# Side-chain choices in a nanobody against a BrnT family toxin

The starting design is a 126-residue nanobody that sits on a BrnT family toxin from Pseudomonadota, mainly through its CDR2 and CDR3 loops. All structures here are predicted, and every effect on binding is computed from them rather than measured.

Target: MDNYLYNHSMRSTFTLTWDEAKRQKTINDRGIDFSDAAIVFAGPTFEFEDVRQHYGECRLICFGLLAGRMVAIGYVQRGEKRHIFSMRKANEREITRYQEQLG

Starting nanobody: QVQLVESGGGLVQAGGSLRLSCAVSGRTFSLNAIGWFRQAPGKEREFVAGIGRITGSTYVADSAKGRFTISRDNAKNSVYLQMDSLKPEDTALYYCAASSIVTNGGRIRKSAVDYWGQGTQVTVSS

The two are predicted to dock like this:
């Protein structure tokens, strides 16, 4: 677990989970694999809680980098597990707004 | 409103330890990071350590790595900074800080701080 985010400044342990059908659909529709979220989480990130509504779990939106491209990851923290429910390219407005915070 | 109340500061000899506490109260549902900044005389306020409120992930500044540990107690709505192997250079006013935004798993950018505590003085004598 520590191998995902081993960094002297950052310390985090977690396992990724997802709905496999949703992972496959996201690969097919967007060319993005939920399993690559581990790479994103190990790099520079900017994240906040989605407080628009709560259905019994805290939803987090994480912006980070995958192969030099900004992506947005929607996930839920479940103990030591991060359940990925969405992963997509950041749009131009998000890139403009957040790119300096990822540096 | 969110209120942050620090405690645990004081005078300690070099090589000693202190534990700072930050009690968090009020409407915390939008907060995603809680942590510590410090300000030495004549210097700008700098980040020391932070913790993601939901994830528990932490981030410790390079100047404090290996010496300072941040932790939380959700039952008491409190965050702690354990400071070991203290040096005179650690002398500063220590502020609890809270933000809706977490960077790098636990870091808080100073410009993104939503709430500051009043500060607690840490003085490390040689």
């Amino acid at each position: 677990m520590d191998n995902y985010l081993y960094n002297h400044s950052m310390r985090s342990t977690f396992t990724l989970t997802w709905d496999e059908a949703k992972r496959q659909k996201t690969i097919n529709d967007r060319g993005i694999d939920f399993s690559d979220a581990a790479i994103v989480f190990a790099g520079p990130t900017f994240e906040f809680e989605d407080v628009r509504q709560h259905y019994g779990e805290c939803r987090l939106i994480c912006f980070g980098l995958l192969a030099g491209r900004m992506v947005a990851i929607g996930y839920v923290q479940r103990g030591e597990k991060r359940h990925i429910f969405s992963m997509r390219k950041a749009n131009e407005r998000e890139i403009t707004r957040y790119q300096e915070q990822l540096g | 409103q969110v209120q942050l109340v620090e405690s645990g500061g004081g005078l300690v000899q070099a090589g000693g330890s202190l534990r700072l506490s930050c009690a968090v109260s009020g409407r915390t549902f939008s907060l995603n990071a809680i942590g510590w900044f410090r300000q030495a005389p004549g210097k700008e306020r700098e980040f020391v350590a932070g913790i993601g409120r939901i994830t528990g992930s932490t981030y410790v500044a390079d100047s404090a790595k290996g010496r300072f540990t941040i932790s939380r107690d959700n039952a008491k709505n409190s965050v702690y900074l354990q400071m070991d192997s203290l040096k005179p250079e650690d002398t500063a006013l220590y502020y609890c800080a809270a933000s809706s935004i977490v960077t790098n798993g636990g870091r808080i950018r100073k410009s993104a701080v939503d709430y500051w505590g009043q500060g607690t003085q840490v003085t490390v004598s040689s």

Numbering is sequential along each chain and follows no antibody scheme.

CDR3 runs beside a target strand. Binder Val102 and Asn104 make backbone hydrogen bonds with target Glu47 and Thr45, binder Ile101 and Thr103 rest on target Phe46, and binder Arg109 reaches the helical target residue Gln101. In CDR2, Arg53 forms a salt bridge with target Glu49, beside a nonpolar contact made by Ile54. The end of CDR2 and the adjoining framework follow the target segment from His8 to Ser12.

Each variant is built on the best design so far, the incumbent, and compared with it. Substitutions always refer to the binder.

## Phe29→Asn, Leu31→Ile and Val102→Phe

In CDR1, Phe29 grazes target Glu49 and Val51, and Leu31 grazes Glu49. Val102 pairs its backbone with target Glu47. The predicted affinity conferred by these substitutions trails that of the incumbent.

Phe102 keeps the pairing and packs against Glu47, and binder Thr103 gains contacts. However, binder Arg53 loses its salt bridge, and binder Ile54 leaves target Glu49 and Leu60. The losses may outweigh the gains, but no single substitution can be blamed.

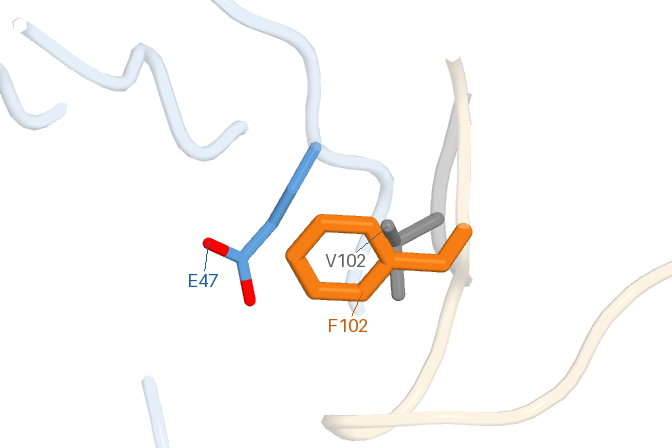
Val102→Phe beside target Glu47, with the old side chain gray, the new one orange and the target blue. The close-ups each come from a single predicted structure, whose polar contacts are dashed; some don't hold up in repeat predictions, and the text doesn't count them.

## Ser100→Val and Ile101→Phe

In CDR3, Ser100 lightly touches target Glu47 and Phe48, while Ile101 rests on target Phe46. The model suggests that this pair leaves affinity far lower than before.

No reliable binding pose emerges, so there are no new contacts to inspect. Both replacements are larger and might crowd the strand, though their effects cannot be separated.

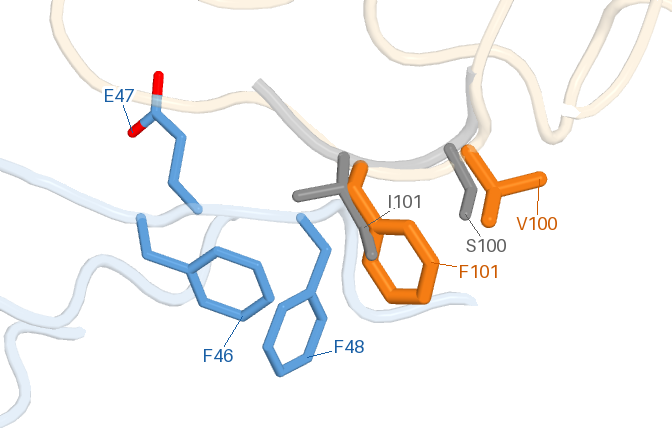
Ser100→Val and Ile101→Phe laid onto the incumbent's pose, with target Phe46, Glu47 and Phe48.

## Asn104→Phe

Asn104 in CDR3 hydrogen-bonds to target Thr45 through both its backbone and its side chain. Once it becomes phenylalanine, the binder is expected to grip far more loosely than the incumbent does.

The complex is no longer confidently modelled. A phenyl ring cannot replace the amide's hydrogen bonding and needs more room, so this site probably calls for a compact polar group.

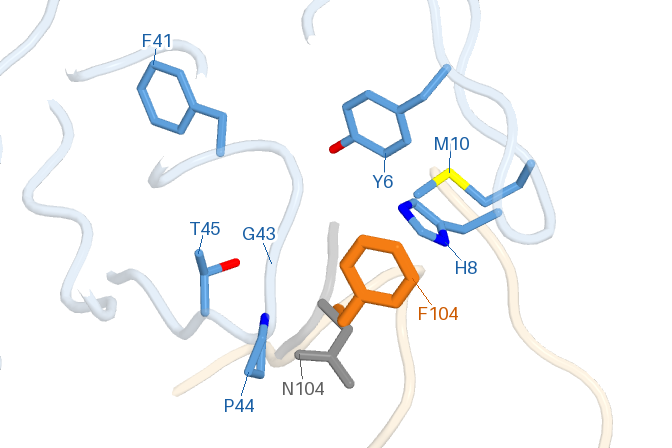
Asn104→Phe near target Met10, Gly43, Pro44 and Thr45.

## Ile54→Phe and Arg109→Trp

Ile54 lies against target Glu49, Cys58 and Leu60. Arg109 packs against target Gln101 and hydrogen-bonds to its backbone. With aromatics at both positions, the predicted hold loosens greatly.

The binder's placement becomes uncertain. Phenylalanine may be too broad for the first site, or tryptophan may lack the flexible reach needed at the second.

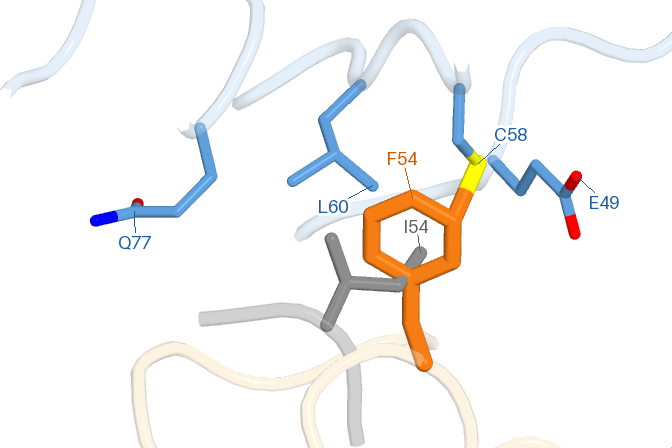
Ile54→Phe among target Glu49, Cys58, Leu60 and Gln77.

## Thr103→Phe, Asn104→Gly and Arg109→Lys

These CDR3 residues contact target Phe46, Thr45 and Gln101, respectively. The computed affinity of the variant falls far short of the incumbent's.

No dependable pose is found. Glycine removes the amide that bonds to Thr45 and makes the loop more flexible. Given the previous result at position 104, it is a reasonable suspect, though it is not tested alone.

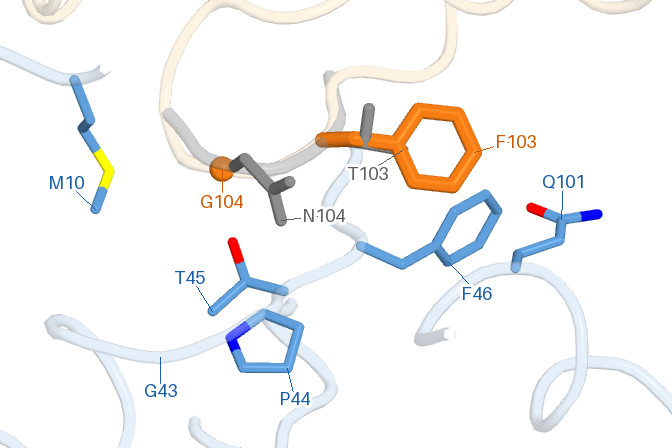
Thr103→Phe and Asn104→Gly laid onto the incumbent's pose, near target Thr45, Phe46 and Gln101.

## Phe29→Tyr

Phe29 sits at the rim, just brushing target Glu49 and Val51. The model suggests that tyrosine leaves affinity about where it was, and the incumbent stays.

Tyr29 only grazes Glu49. Its added hydroxyl finds no steady partner on the target, which probably explains the indifference.

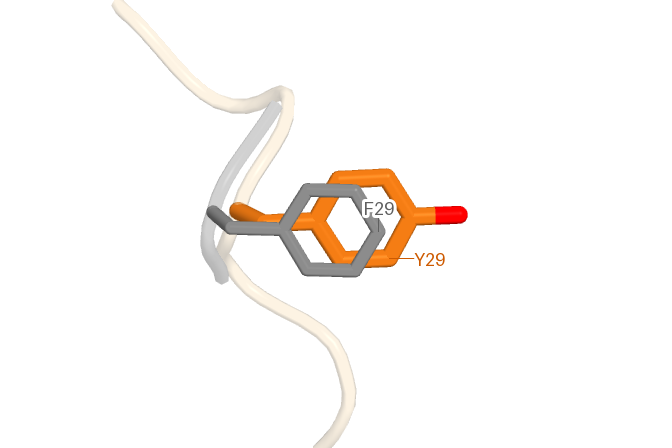
Phe29→Tyr, with no target residue close enough to be drawn.

## Ser57→Asn and Val102→Ser

Ser57 in CDR2 hydrogen-bonds to target Ser12 and Arg82, and Val102 pairs with target Glu47. Once both are replaced, the binder is predicted to grip far more loosely.

The model cannot place it with confidence. Asparagine may crowd position 57, while serine offers less nonpolar surface and favors a strand conformation less than valine does. Either could contribute.

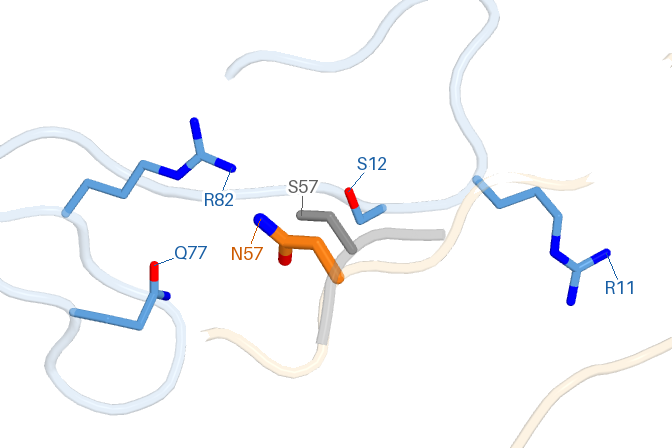
Ser57→Asn near target Arg11, Ser12, Gln77 and Arg82.

## Leu31→Asn

Leu31 makes only glancing contact with target Glu49. With asparagine here, the modelled hold loosens sharply.

No trustworthy pose remains, which so faint a contact does not explain. The earlier variant containing Ile31 kept a pose, so a hydrophobic side chain may support the shape of CDR1 itself.

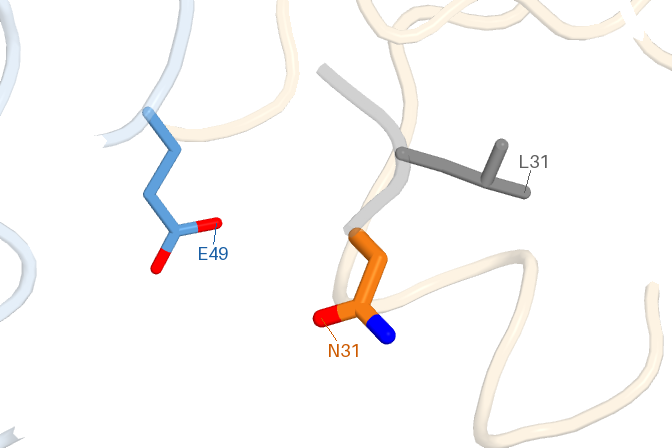
Leu31→Asn laid onto the incumbent's pose, near target Glu49.

## Asn104→Phe and Gly105→Gln

Asn104 bonds to target Thr45, and its neighbor Gly105 skims target Met10 and Thr45. The predicted affinity conferred by this pair lies far below the incumbent's.

Again the pose is unresolved. Phe104 has this effect alone, so we learn only that Gln105 does not rescue it.

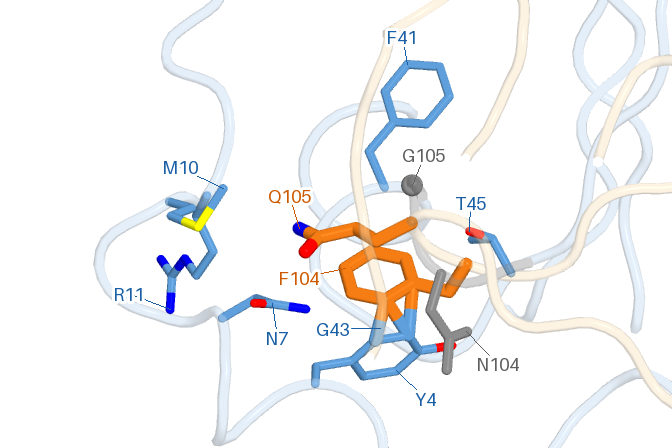
Asn104→Phe and Gly105→Gln near target Met10, Arg11, Gly43 and Thr45.

## Ser57→Gly, Thr103→Phe and Arg109→Lys

Ser57 bonds to target Ser12 and Arg82, Thr103 rests on target Phe46, and Arg109 engages target Gln101. The model suggests that these substitutions leave affinity higher than before. All three carry forward in a new incumbent.

Phe103 spans target Phe46 and Gln101, plausibly burying more surface than threonine. Lys109 keeps the hydrogen bond to the Gln101 backbone, while Gly57 gives up serine's bonds. Credit cannot be divided, but Phe103 and Lys109 also appeared alongside Gly104, which strengthens the suspicion against that glycine.

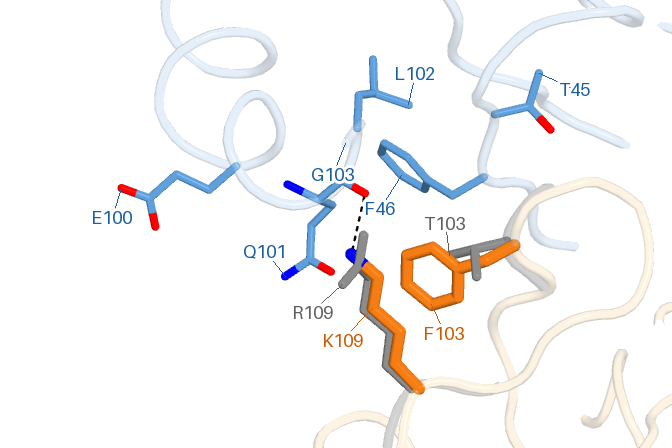
Thr103→Phe and Arg109→Lys near target Phe46, Glu100 and Gln101.

## Val102→Leu

In the incumbent, Val102 both pairs with and packs against target Glu47. Once it becomes leucine, the binder is expected to grip more tightly, and Leu102 is kept.

Both interactions persist. Binder Asn32 gains a hydrogen bond to the Glu47 backbone, while binder Lys65 loses one to the backbone of target His8. Leucine's longer reach may fit the nonpolar stem of Glu47 better and help seat CDR1.

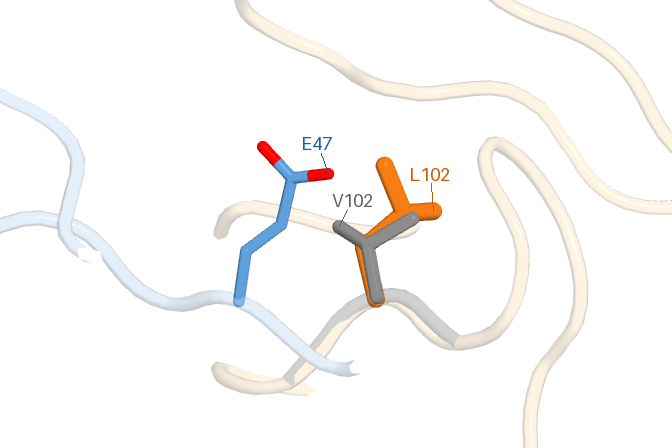
Val102→Leu against target Glu47.

## Asn32→Arg, Thr58→Ile and Lys109→Asn

Asn32 and Lys109 bond to the backbones of target Glu47 and Gln101, respectively, and Thr58 in CDR2 brushes target Met10. With these substitutions, the predicted hold loosens greatly.

No convincing pose results. Arginine may fit poorly against the strand, and asparagine may be too short to reach Gln101. Neither these effects nor that of Ile58 is isolated.

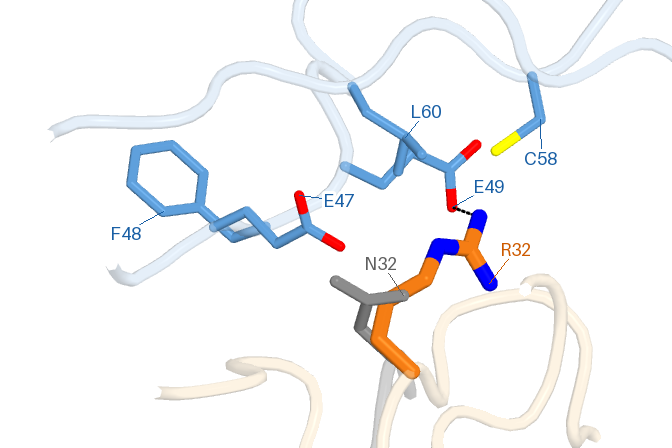
Asn32→Arg near target Glu47, Phe48, Glu49 and Leu60.

## Ile101→Tyr

Ile101 lies on target Phe46. The computed affinity conferred by tyrosine roughly equals that of the incumbent, so isoleucine stays.

Tyr101 reaches target Phe48 as well as Phe46, and binder Lys65 regains its bond to target His8. An aromatic ring evidently fits in this background, but extra contacts need not improve a prediction.

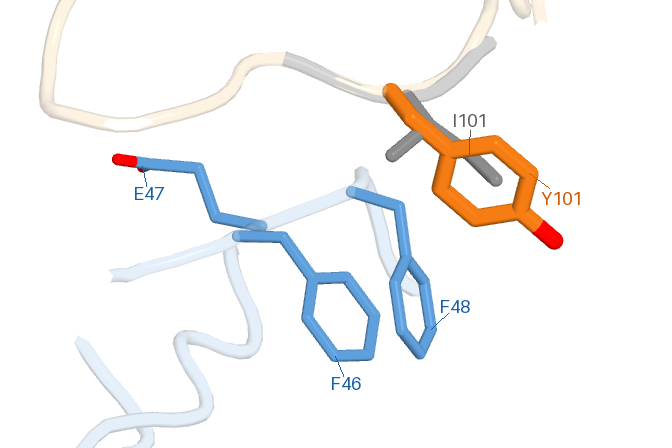
Ile101→Tyr beside target Phe46, Glu47 and Phe48.

## Asn32→Leu and Ser100→Arg

Asn32 hydrogen-bonds to the backbone of target Glu47, and Ser100 grazes target Glu47 and Phe48. The model suggests that this pair raises affinity, and both substitutions enter the incumbent.

Leu32 trades the hydrogen bond for packing against target Glu47, Phe48 and Leu60. Binder Arg53 loses its salt bridge, and binder Ile54 again leaves target Glu49 and Leu60, so those contacts appear dispensable here. Covering the nonpolar patch is a plausible source of the gain. Arg100 makes only faint contact, although its charge could also help near the target's glutamates.

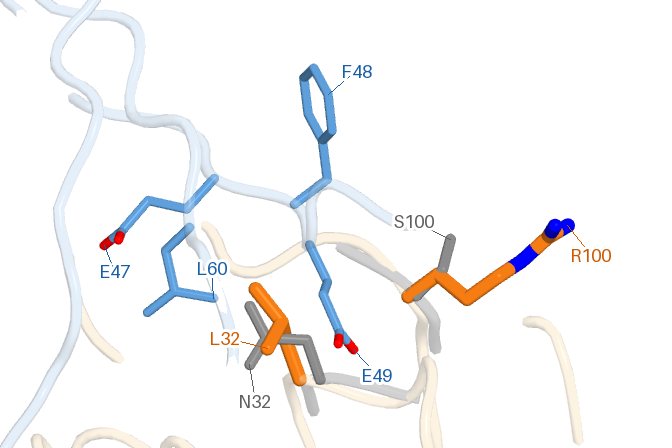
Asn32→Leu and Ser100→Arg near target Glu47, Phe48, Glu49 and Leu60.

## Gly57→Ala

Gly57 just skims target Ser12. Once a methyl group is added, the binder is predicted to grip more loosely than the incumbent does.

Ala57 packs against Ser12, but binder Thr55 loses contact with target Tyr75. Even a small side chain may shift CDR2, or the loop may prefer a backbone shape that glycine adopts more easily.

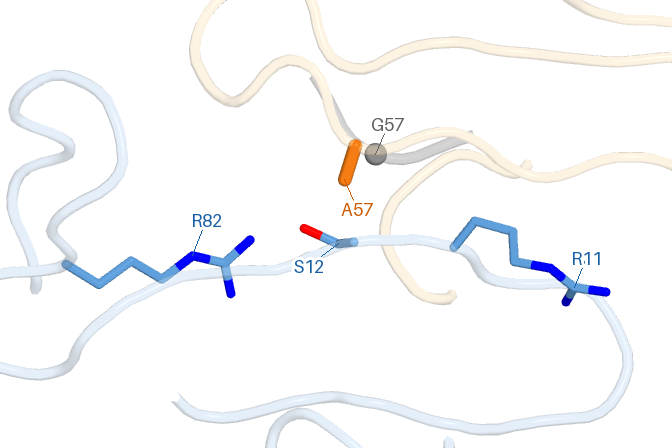
Gly57→Ala near target Arg11, Ser12 and Arg82.

## Ser30→Gly, Leu102→Phe and Phe103→Thr

Ser30 in CDR1 grazes target Glu49 and Val51. Leu102 lies along target Glu47, and Phe103 spans target Phe46 and Gln101. With these substitutions, the modelled hold loosens greatly.

A pose survives. Phe102 adds contact with target Leu60, binder Leu32 shifts from target Glu47 to Glu49, and Thr103 cannot reach Gln101. Despite new contacts around target Met10 and Arg11, crowding by Phe102 and lost coverage at position 103 may be costly. Gly30 could also contribute.

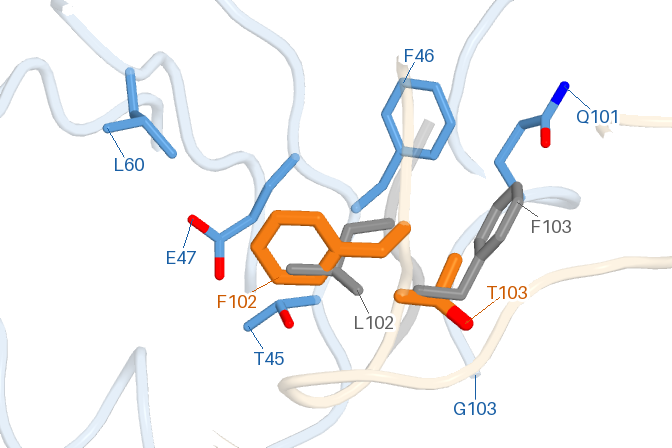
Leu102→Phe and Phe103→Thr near target Phe46, Glu47, Leu60 and Gln101.

## Ser30→Thr, Ile54→Arg and Leu102→Lys

Ser30 is at the rim, Ile54 now rests on target Cys58 and Gln77, and Leu102 lies along target Glu47. The predicted affinity of this variant trails the incumbent's by a wide margin.

The pose is lost. Two hydrophobic side chains become charged, and shielding those charges from water may cost more than nearby glutamates repay. The individual effects remain unknown.

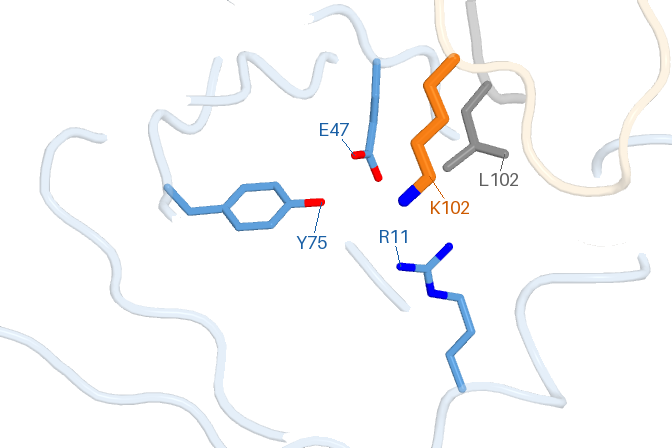
Leu102→Lys with target Arg11, Glu47 and Tyr75.

## Phe29→Ile, Leu32→Lys and Arg100→Ile

Phe29 brushes target Glu49, Leu32 covers target Glu47, Phe48 and Leu60, and Arg100 grazes the same Glu47 and Phe48. The model suggests that these substitutions leave affinity far lower than before.

No confident placement is obtained. Lys32 would put a charge on the nonpolar patch, as Arg32 would have, but both occur only alongside other substitutions.

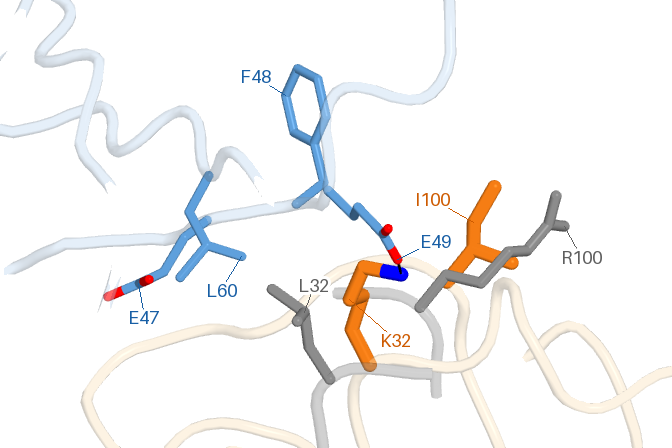
Leu32→Lys and Arg100→Ile near target Glu47, Phe48, Glu49 and Leu60.

## The final design

The best design overall carries Asn32→Leu, Ser57→Gly, Ser100→Arg, Val102→Leu, Thr103→Phe and Arg109→Lys. Its interface is confidently modelled, and its predicted binding is far better than that of the starting design.

Final nanobody: QVQLVESGGGLVQAGGSLRLSCAVSGRTFSLLAIGWFRQAPGKEREFVAGIGRITGGTYVADSAKGRFTISRDNAKNSVYLQMDSLKPEDTALYYCAASRILFNGGRIKKSAVDYWGQGTQVTVSS

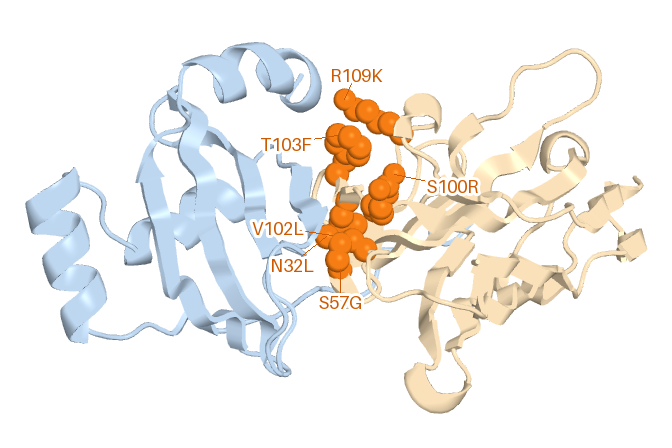
The final complex, with the target pale blue, the binder pale orange and the side chains that differ from the start as orange spheres.

## What this target wants from a binder

The predictions favor a CDR3 that pairs with the target backbone at Thr45 and Glu47, flanked by hydrophobic packing. On the binder, that means asparagine at 104, leucine at 102, and isoleucine or tyrosine at 101 over target Phe46. With less certainty, because they arrive in combinations, the predictions favor Phe103 spanning target Phe46 and Gln101, a long hydrogen-bond donor at 109, and Leu32 over target Phe48 and Leu60.

In the binder's CDR2, Ile54 and Thr55 supply packing against target Cys58, Tyr75 and Gln77, and glycine is preferred to alanine at 57.

The clearest things to avoid are phenylalanine at binder position 104 and asparagine at 31. Variants with positive charges at 32, 54 or 102, or phenylalanine at 102, also fare poorly, though always with other changes present. Despite the glutamates on this face of the target, the predictions favor backbone pairing and well-fitted nonpolar side chains, and the final design needs no salt bridge.